The target is a YchJ family protein from a Flavobacterium species. Its site combines a helical stretch, carrying an aspartate and a tryptophan, with neighbouring loops and strands rich in aromatic residues.

Target sequence: MNHTNPCPCGSHLTLEECCLPYIQYEAMVTTSEKLMRSRFTAFYLHDAEYLYKTTHVSQKKYTNKSDILTWAQQNIWQKLEILNSTENTVEFKAYYLDENKIQQIHHEKSTFILFQNHWFYVDGKFY

The starting design is a 75-residue minibinder: MSEEEIEEAAVRLLEKIKKSGHSSRMYYRNIAISIFNRYGIRSEEDKETFKRILREKLSEEEYREIAEKLLEILE

Modelled complex:
């Protein structure tokens, strides 16, 4: 993985300066938007562990690392476009190529919660 | 969209999930969104038609469990 390339999340920072410290547990995520950006980057990197750990405990019964990994690996993640952020929500479009190499746009308004000083993904509304 | 096109999307979704062997709610949700995007199912009318077709598939043994979960996710 080339860490000097622009971060996949679209922040205009390098991966090493942006999402990688969060994904490697070397820095604490301080906002819901930063969590969303790091989760998109984790999809790009196929880091199912990070995605599972940053899912709120109330939702973990609805997922598992194997299914997360399969979904991440089936797609070629292209870019993230943040449309709006509040303290607890992020509305975004994630662009990816599916397993048939057809471009898809995943449009979601995600809800996040701060629990014990850590941000977690809860759920979202899909468009 | 025509009902025939929406039915094709629904069958494709059901078959894809059935063949995958994955059963988590998150996986079902993501595949459904991918199918909606691929087939252009965007309007509330088209989504309601999609759900009605899923309800019809509840009578088919091979799809019943998958359709039940999808309906919970999509409501």
């Amino acid at each position: 993985m080339n860490h000097t390339n622009p971060c996949p999340c679209g922040s205009h920072l390098t991966l090493e300066e942006c999402c990688l410290p969060y994904i490697q547990y070397e820095a604490m995520v301080t906002t819901s938007e930063k969590l969303m950006r790091s989760r998109f980057t984790a999809f790009y990197l196929h880091d199912a562990e990070y995605l599972y750990k940053t899912t709120h405990v109330s939702q973990k019964k609805y997922t598992n690392k194997s299914d997360i990994l399969t979904w991440a690996q089936q797609n070629i993640w292209q870019k993230l476009e943040i449309l709006n952020s509040t303290e607890n929500t992020v509305e975004f479009k994630a662009y990816y190529l599916d397993e048939n190499k057809i471009q898809q746009i995943h449009h979601e308004k995600s809800t996040f919660i701060l629990f014990q000083n850590h941000w977690f993904y809860v759920d979202g509304k899909f468009y | 969209m025509s009902e025939e096109e929406i039915e094709e999307a629904a069958v494709r979704l059901l078959e894809k999930i059935k063949k995958s062997g994955h059963s988590s709610r998150m996986y079902y949700r993501n595949i459904a969104i991918s199918i909606f995007n691929r087939y252009g199912i965007r309007s509330e009318e088209d989504k309601e038609t999609f759900k009605r077709i899923l309800r019809e598939k509840l009578s088919e043994e091979e799809y019943r469990e998958i359709a039940e979960k999808l309906l919970e996710i999509l409501e």

The binder meets the site mainly through its second helix and the loop leading into it. Every structure and change in binding described here is computed, and none is measured. Each trial makes one replacement in the baseline, the best design so far.

Trial 1 makes S34D in the second helix, where binder Ser34 only grazes target Trp71, Tyr96 and Gln104. With S34D in place, predicted binding falls, and the baseline keeps serine. The variant has no reliable modelled pose, so its contacts are unknown. One possibility is that a short, negative side chain is poorly accommodated beside aromatic rings and the nearby target Asp98.

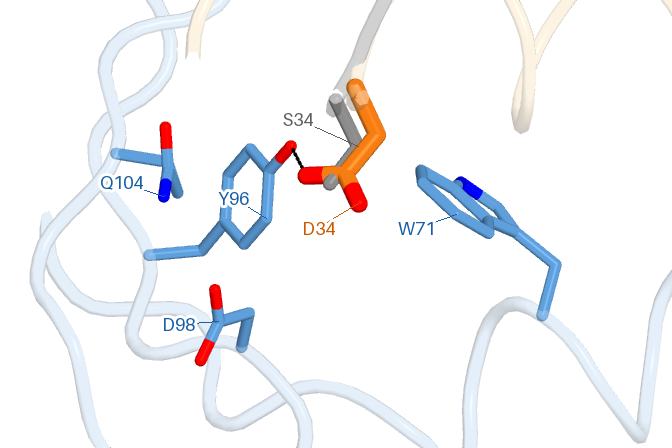
S34D beside target Trp71, Tyr96, Asp98 and Gln104, with the old side chain in gray, the new one in orange and target residues in blue. The close-ups each come from a single predicted structure, whose polar contacts are dashed; the text goes by what most predictions agree on, which may be fewer bonds.

Trial 2 makes S23A in the loop, where binder Ser23 has only marginal contact with target Asp67. Predicted affinity after S23A stands about level with that of the baseline, which is unchanged. Alanine is just as peripheral, suggesting that the serine hydroxyl contributes little here.

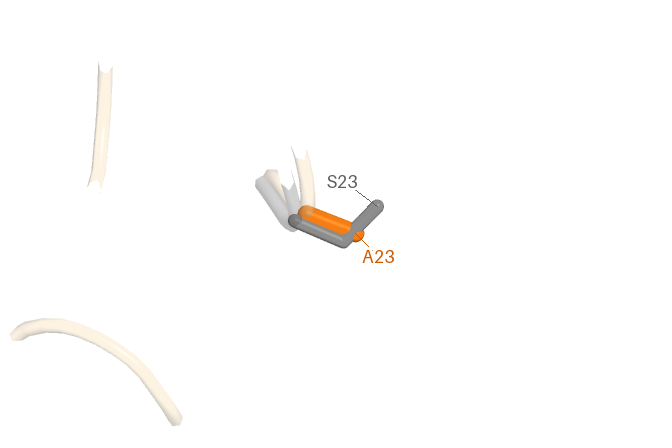
S23A, with no target residue near enough to be drawn.

Trial 3 makes H22S, also in the loop. Binder His22 lies against target Asp67 and Thr70 and hydrogen-bonds to both. Relative to the baseline, H22S makes the modelled interaction neither stronger nor weaker, and histidine stays. Ser22 retains only the bond to Asp67, while binder Ser24 gains a bond to the backbone of target Tyr62 and binder Met26 reaches target Tyr121. These gains may offset the missing ring.

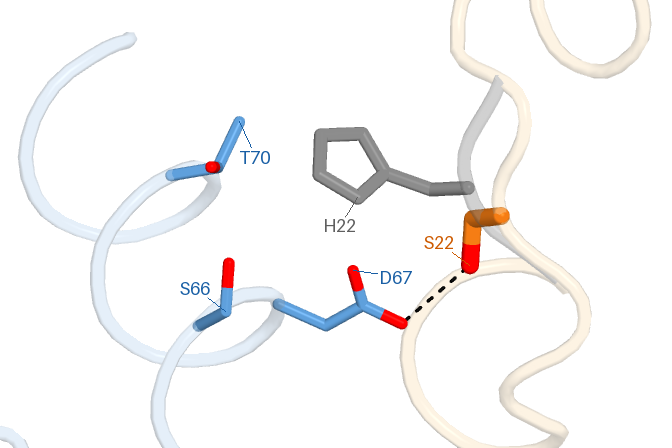
H22S with target Ser66, Asp67 and Thr70.

Trial 4 makes I33Y in the second helix, where binder Ile33 rests on target His106 and Phe126. With I33Y in place, predicted binding rises sharply, and the replacement enters the baseline. Tyr33 lies against target Phe126 and Tyr127. Binder Met26 also gains contact with target Tyr62, and binder Arg29 hydrogen-bonds to the backbone of target Gly124. A broad, flat ring probably covers this aromatic patch better than a branched aliphatic chain.

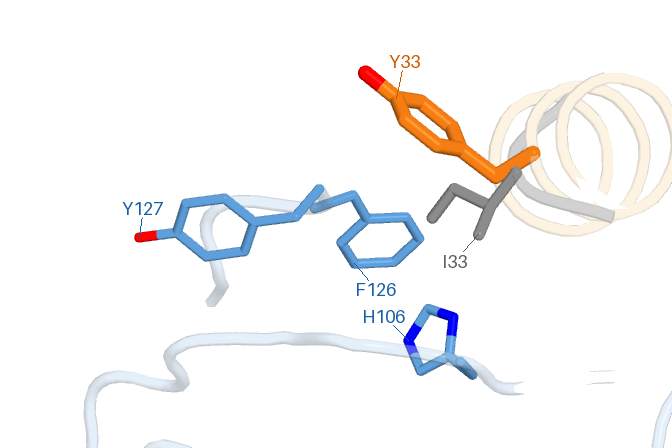
I33Y with target His106, Phe126 and Tyr127.

Trial 5 makes N30I, one helical turn earlier, where binder Asn30 sits against target Trp71. Computed affinity after N30I stands far below that of the baseline, so asparagine stays. No dependable pose is available to explain the loss. Isoleucine branches close to the backbone and may crowd the tryptophan, despite being hydrophobic.

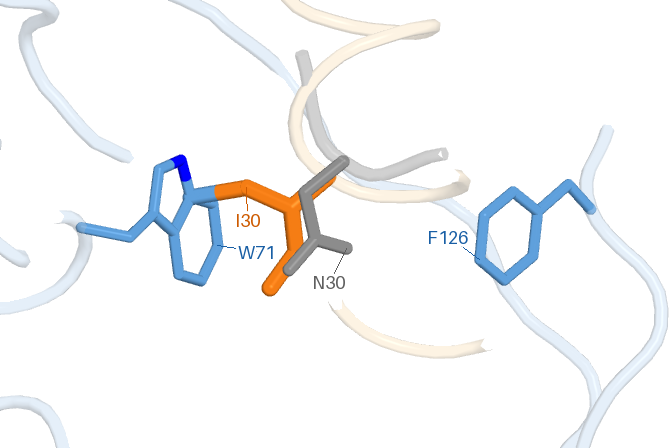
N30I with target Trp71 and Phe126.

Trial 6 makes N30Y, replacing the same binder asparagine against target Trp71. Relative to the baseline, N30Y leaves the predicted interaction about as strong, and it is not carried forward. Tyr30 touches target Trp71, His106 and Phe126, while binder Met26 trades target Tyr62 for Asp67 and Ile68. A large side chain can apparently fit, which points to shape as the difficulty with isoleucine. The added contacts bring no clear benefit.

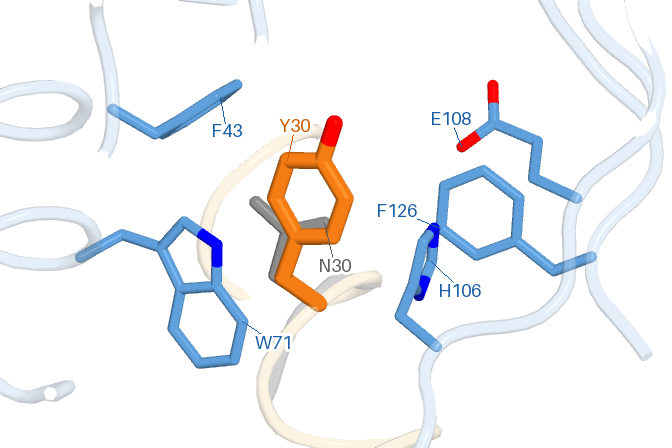
N30Y among target Phe43, Trp71, His106, Glu108 and Phe126.

Trial 7 makes S23K at the binder loop serine that brushes target Asp67. With S23K in place, predicted binding stays level, and serine remains. Lys23 lies against Asp67 without forming a salt bridge, and binder Tyr33 loses contact with target Tyr127. Opposite charges may offer little at an edge where water can screen them.

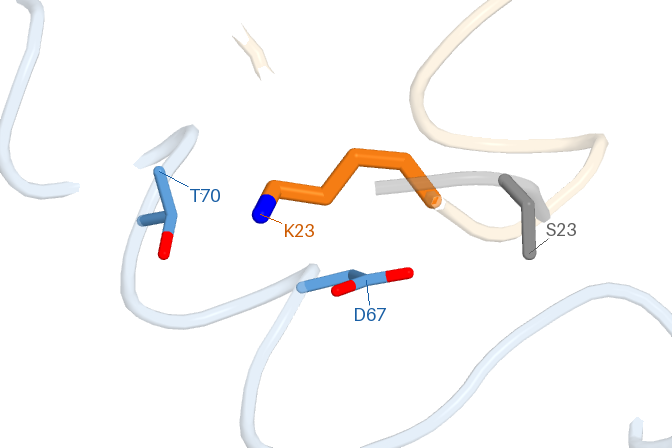
S23K with target Asp67 and Thr70.

Trial 8 makes S34Q. In the current baseline, binder Ser34 rests against target Trp71. Predicted affinity after S34Q stands above that of the baseline, and the replacement is carried forward with I33Y. Gln34 contacts target Trp71 and Gln104 and hydrogen-bonds to Tyr96. Binder Arg38 now meets target Ile102, and binder Met26 shifts from target Tyr62 to Asp67 and Ile68. The neutral amide probably reaches partners that serine cannot, without the charge that aspartate brings.

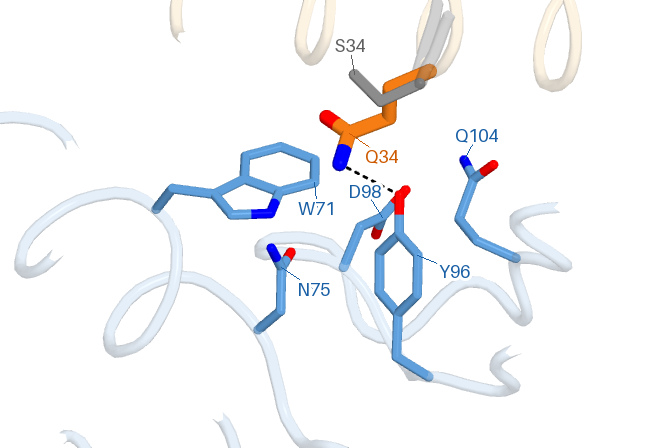
S34Q among target Trp71, Asn75, Tyr96, Asp98 and Gln104.

Trial 9 makes I31A in the second helix, where binder Ile31 also leans on target Trp71. Relative to the baseline, I31A makes the modelled interaction stronger, and it is kept. Ala31 hardly reaches the tryptophan, while binder Gln34 gains contact with target Asp98. The contacts alone do not explain the improvement. Less bulk may let the helix settle more comfortably, and alanine itself favors helical structure.

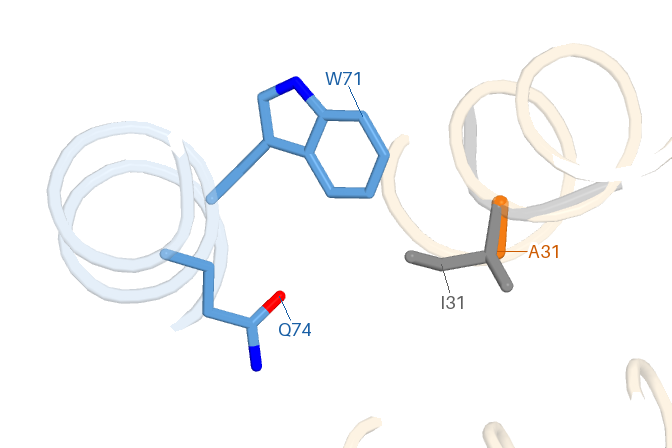
I31A with target Trp71 and Gln74.

Trial 10 makes N30I in a baseline that now has Ala31 and Gln34 nearby. Binder Asn30 still sits against target Trp71. With N30I in place, predicted binding falls steeply, and asparagine is retained. Again the complex cannot be modelled with confidence. Trimming the neighbouring side chain does not rescue isoleucine, suggesting a mismatch at position 30 itself.

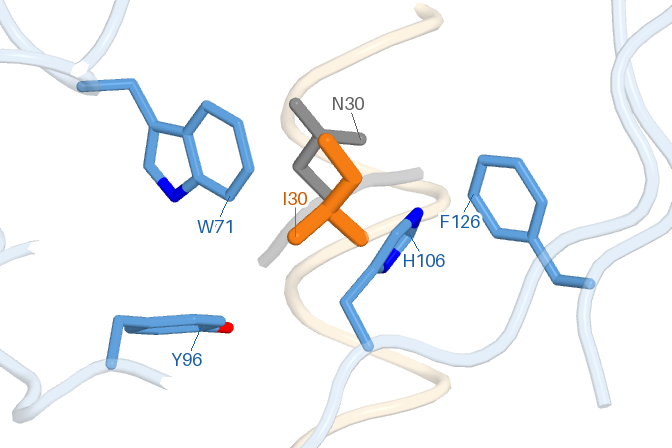
N30I with target Trp71, Tyr96, His106 and Phe126.

Trial 11 makes H22F at the binder loop histidine that touches and hydrogen-bonds to target Asp67 and Thr70. Computed affinity after H22F stands above that of the baseline, and the replacement is adopted. Phe22 gives up those bonds but covers both residues and reaches target Trp71. New hydrogen bonds link binder Ser20 to target Gln74, and binder Ser23 to target Asn64 and, through its backbone, Asp67. Binder Ser24 and Met26 lose packing against Asp67, and Met26 also leaves target Ile68. The gain may reflect the rearranged loop contacts as much as the ring.

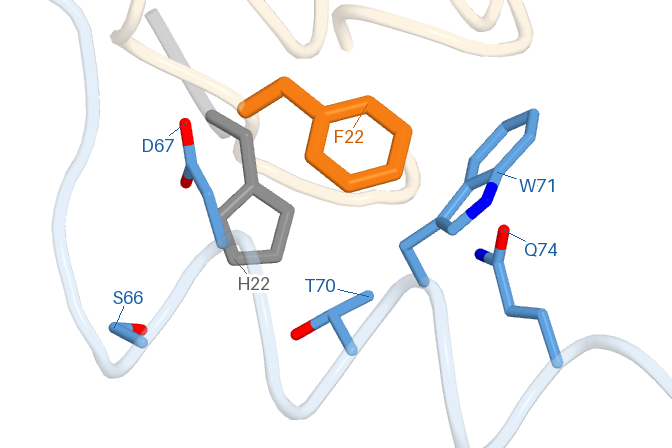
H22F with target Ser66, Asp67, Thr70, Trp71 and Gln74.

Trial 12 makes Y27E in the second helix, where binder Tyr27 lies across target Asp67, Ile68 and Trp71. Relative to the baseline, Y27E makes the predicted interaction much weaker, and tyrosine stays. Glu27 touches only Asp67, placing two negative charges together. Binder Arg29 loses its salt bridge to target Asp123 and its bond to Gly124, and binder Asn30 leaves target Phe126. Repulsion and lost aromatic packing probably combine to unsettle the helix.

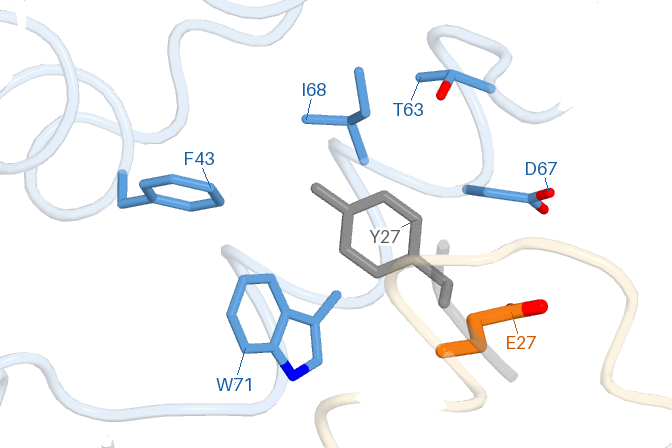
Y27E among target Phe43, Thr63, Asp67, Ile68 and Trp71.

Trial 13 makes S24Q at the end of the loop. Binder Ser24 touches target Thr63 and hydrogen-bonds to Asp67 through both backbone and side chain. With S24Q in place, predicted binding drops heavily, so the baseline holds. The variant yields no trustworthy pose. Glutamine is probably too long for a spot where the binder backbone approaches the target so closely.

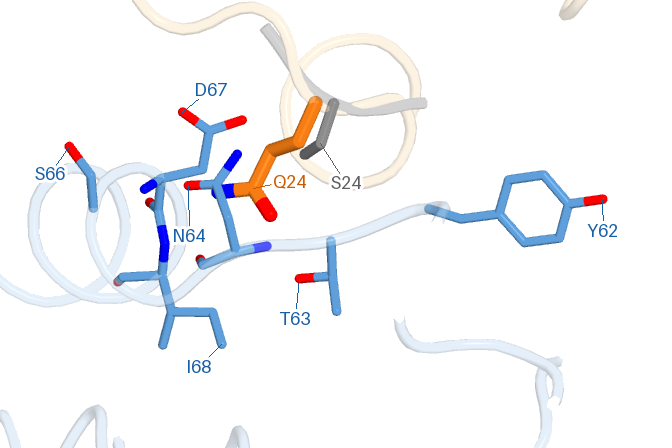
S24Q laid onto the earlier design's pose, with target Tyr62, Thr63, Asn64, Ser66, Asp67 and Ile68.

Trial 14 makes S20R in the first helix, where binder Ser20 hydrogen-bonds to target Gln74. Predicted affinity after S20R stands far below that of the baseline, and serine is kept. Arg20 lies against target Asp67 and Thr70, forming a salt bridge and a hydrogen bond respectively. Binder Tyr27 and Tyr33 gain contacts too, but binder Phe22 loses its hold on target Asp67, Thr70 and Trp71. Arginine seems to compete with the loop for the same surface, at a cost its new bonds do not repay.

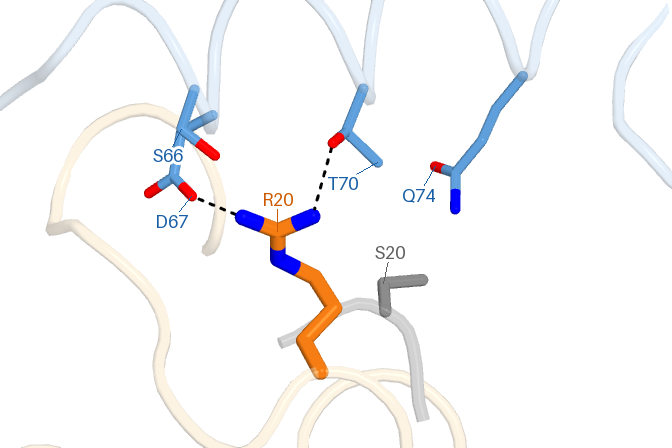
S20R with target Ser66, Asp67, Thr70 and Gln74.

Trial 15 makes F22S, replacing the binder ring that covers target Asp67, Thr70 and Trp71. Relative to the baseline, F22S makes the computed interaction neither clearly stronger nor weaker, and phenylalanine remains. Ser22 hydrogen-bonds to Asp67, and binder Ser24 and Met26 regain the packing lost in trial 11. The bonds from binder Ser20 to target Gln74 and binder Ser23 to target Asn64 disappear, as does Met26's contact with target Gln59. The loop appears to have alternative arrangements, although the contacts do not explain why serine matches both histidine earlier and phenylalanine here.

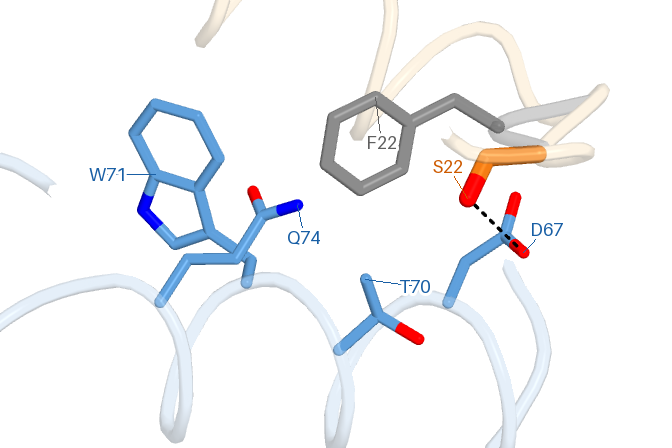
F22S with target Asp67, Thr70, Trp71 and Gln74.

Trial 16 makes M26E near the start of the second helix. Binder Met26 nestles among target Gln59, Tyr62, Thr63 and Tyr121, with a backbone-to-backbone hydrogen bond to Tyr62. With M26E in place, predicted binding falls a long way, and methionine stays. No reliable pose emerges. The likely cost is burying a charge where a flexible, nonpolar chain fits.

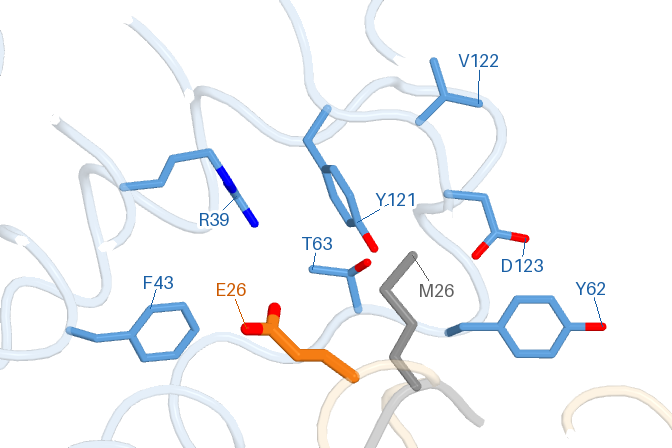
M26E among target Arg39, Phe43, Tyr62, Thr63, Tyr121 and Asp123.

The best design carries I33Y+S34Q+I31A+H22F. Its interface is confidently modelled, and its predicted binding is far better than that of the starting design.

Final sequence: MSEEEIEEAAVRLLEKIKKSGFSSRMYYRNAAYQIFNRYGIRSEEDKETFKRILREKLSEEEYREIAEKLLEILE

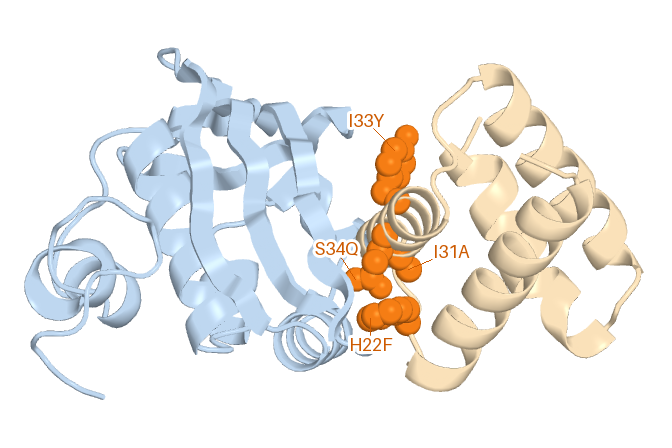
The whole final complex, with the target in pale blue, the binder in pale orange and the side chains that differ from the start as orange spheres.

The predictions favor a second helix fitted around target Trp71 and the adjoining strands. The largest gain comes from tyrosine at binder position 33, against target Phe126. Position 34 favors a long, neutral amide that reaches target Tyr96, and position 31 does better with alanine than isoleucine. Position 30 accepts asparagine or tyrosine. Nonpolar Met26 and aromatic Tyr27 are worth keeping, though each is compared only with glutamate. Binder Lys16 and Arg29 form salt bridges to target Glu99 and Asp123 respectively, but no trial tests their contribution.

Around target Asp67, the predictions favor small serines at binder positions 20 and 24. Position 22 takes phenylalanine or serine about equally well in the final setting, and position 23 tolerates alanine or lysine in earlier ones. They disfavor acidic side chains at binder positions 26, 27 and 34, isoleucine at 30, and the long replacements tried at 20 and 24, even when one adds a salt bridge.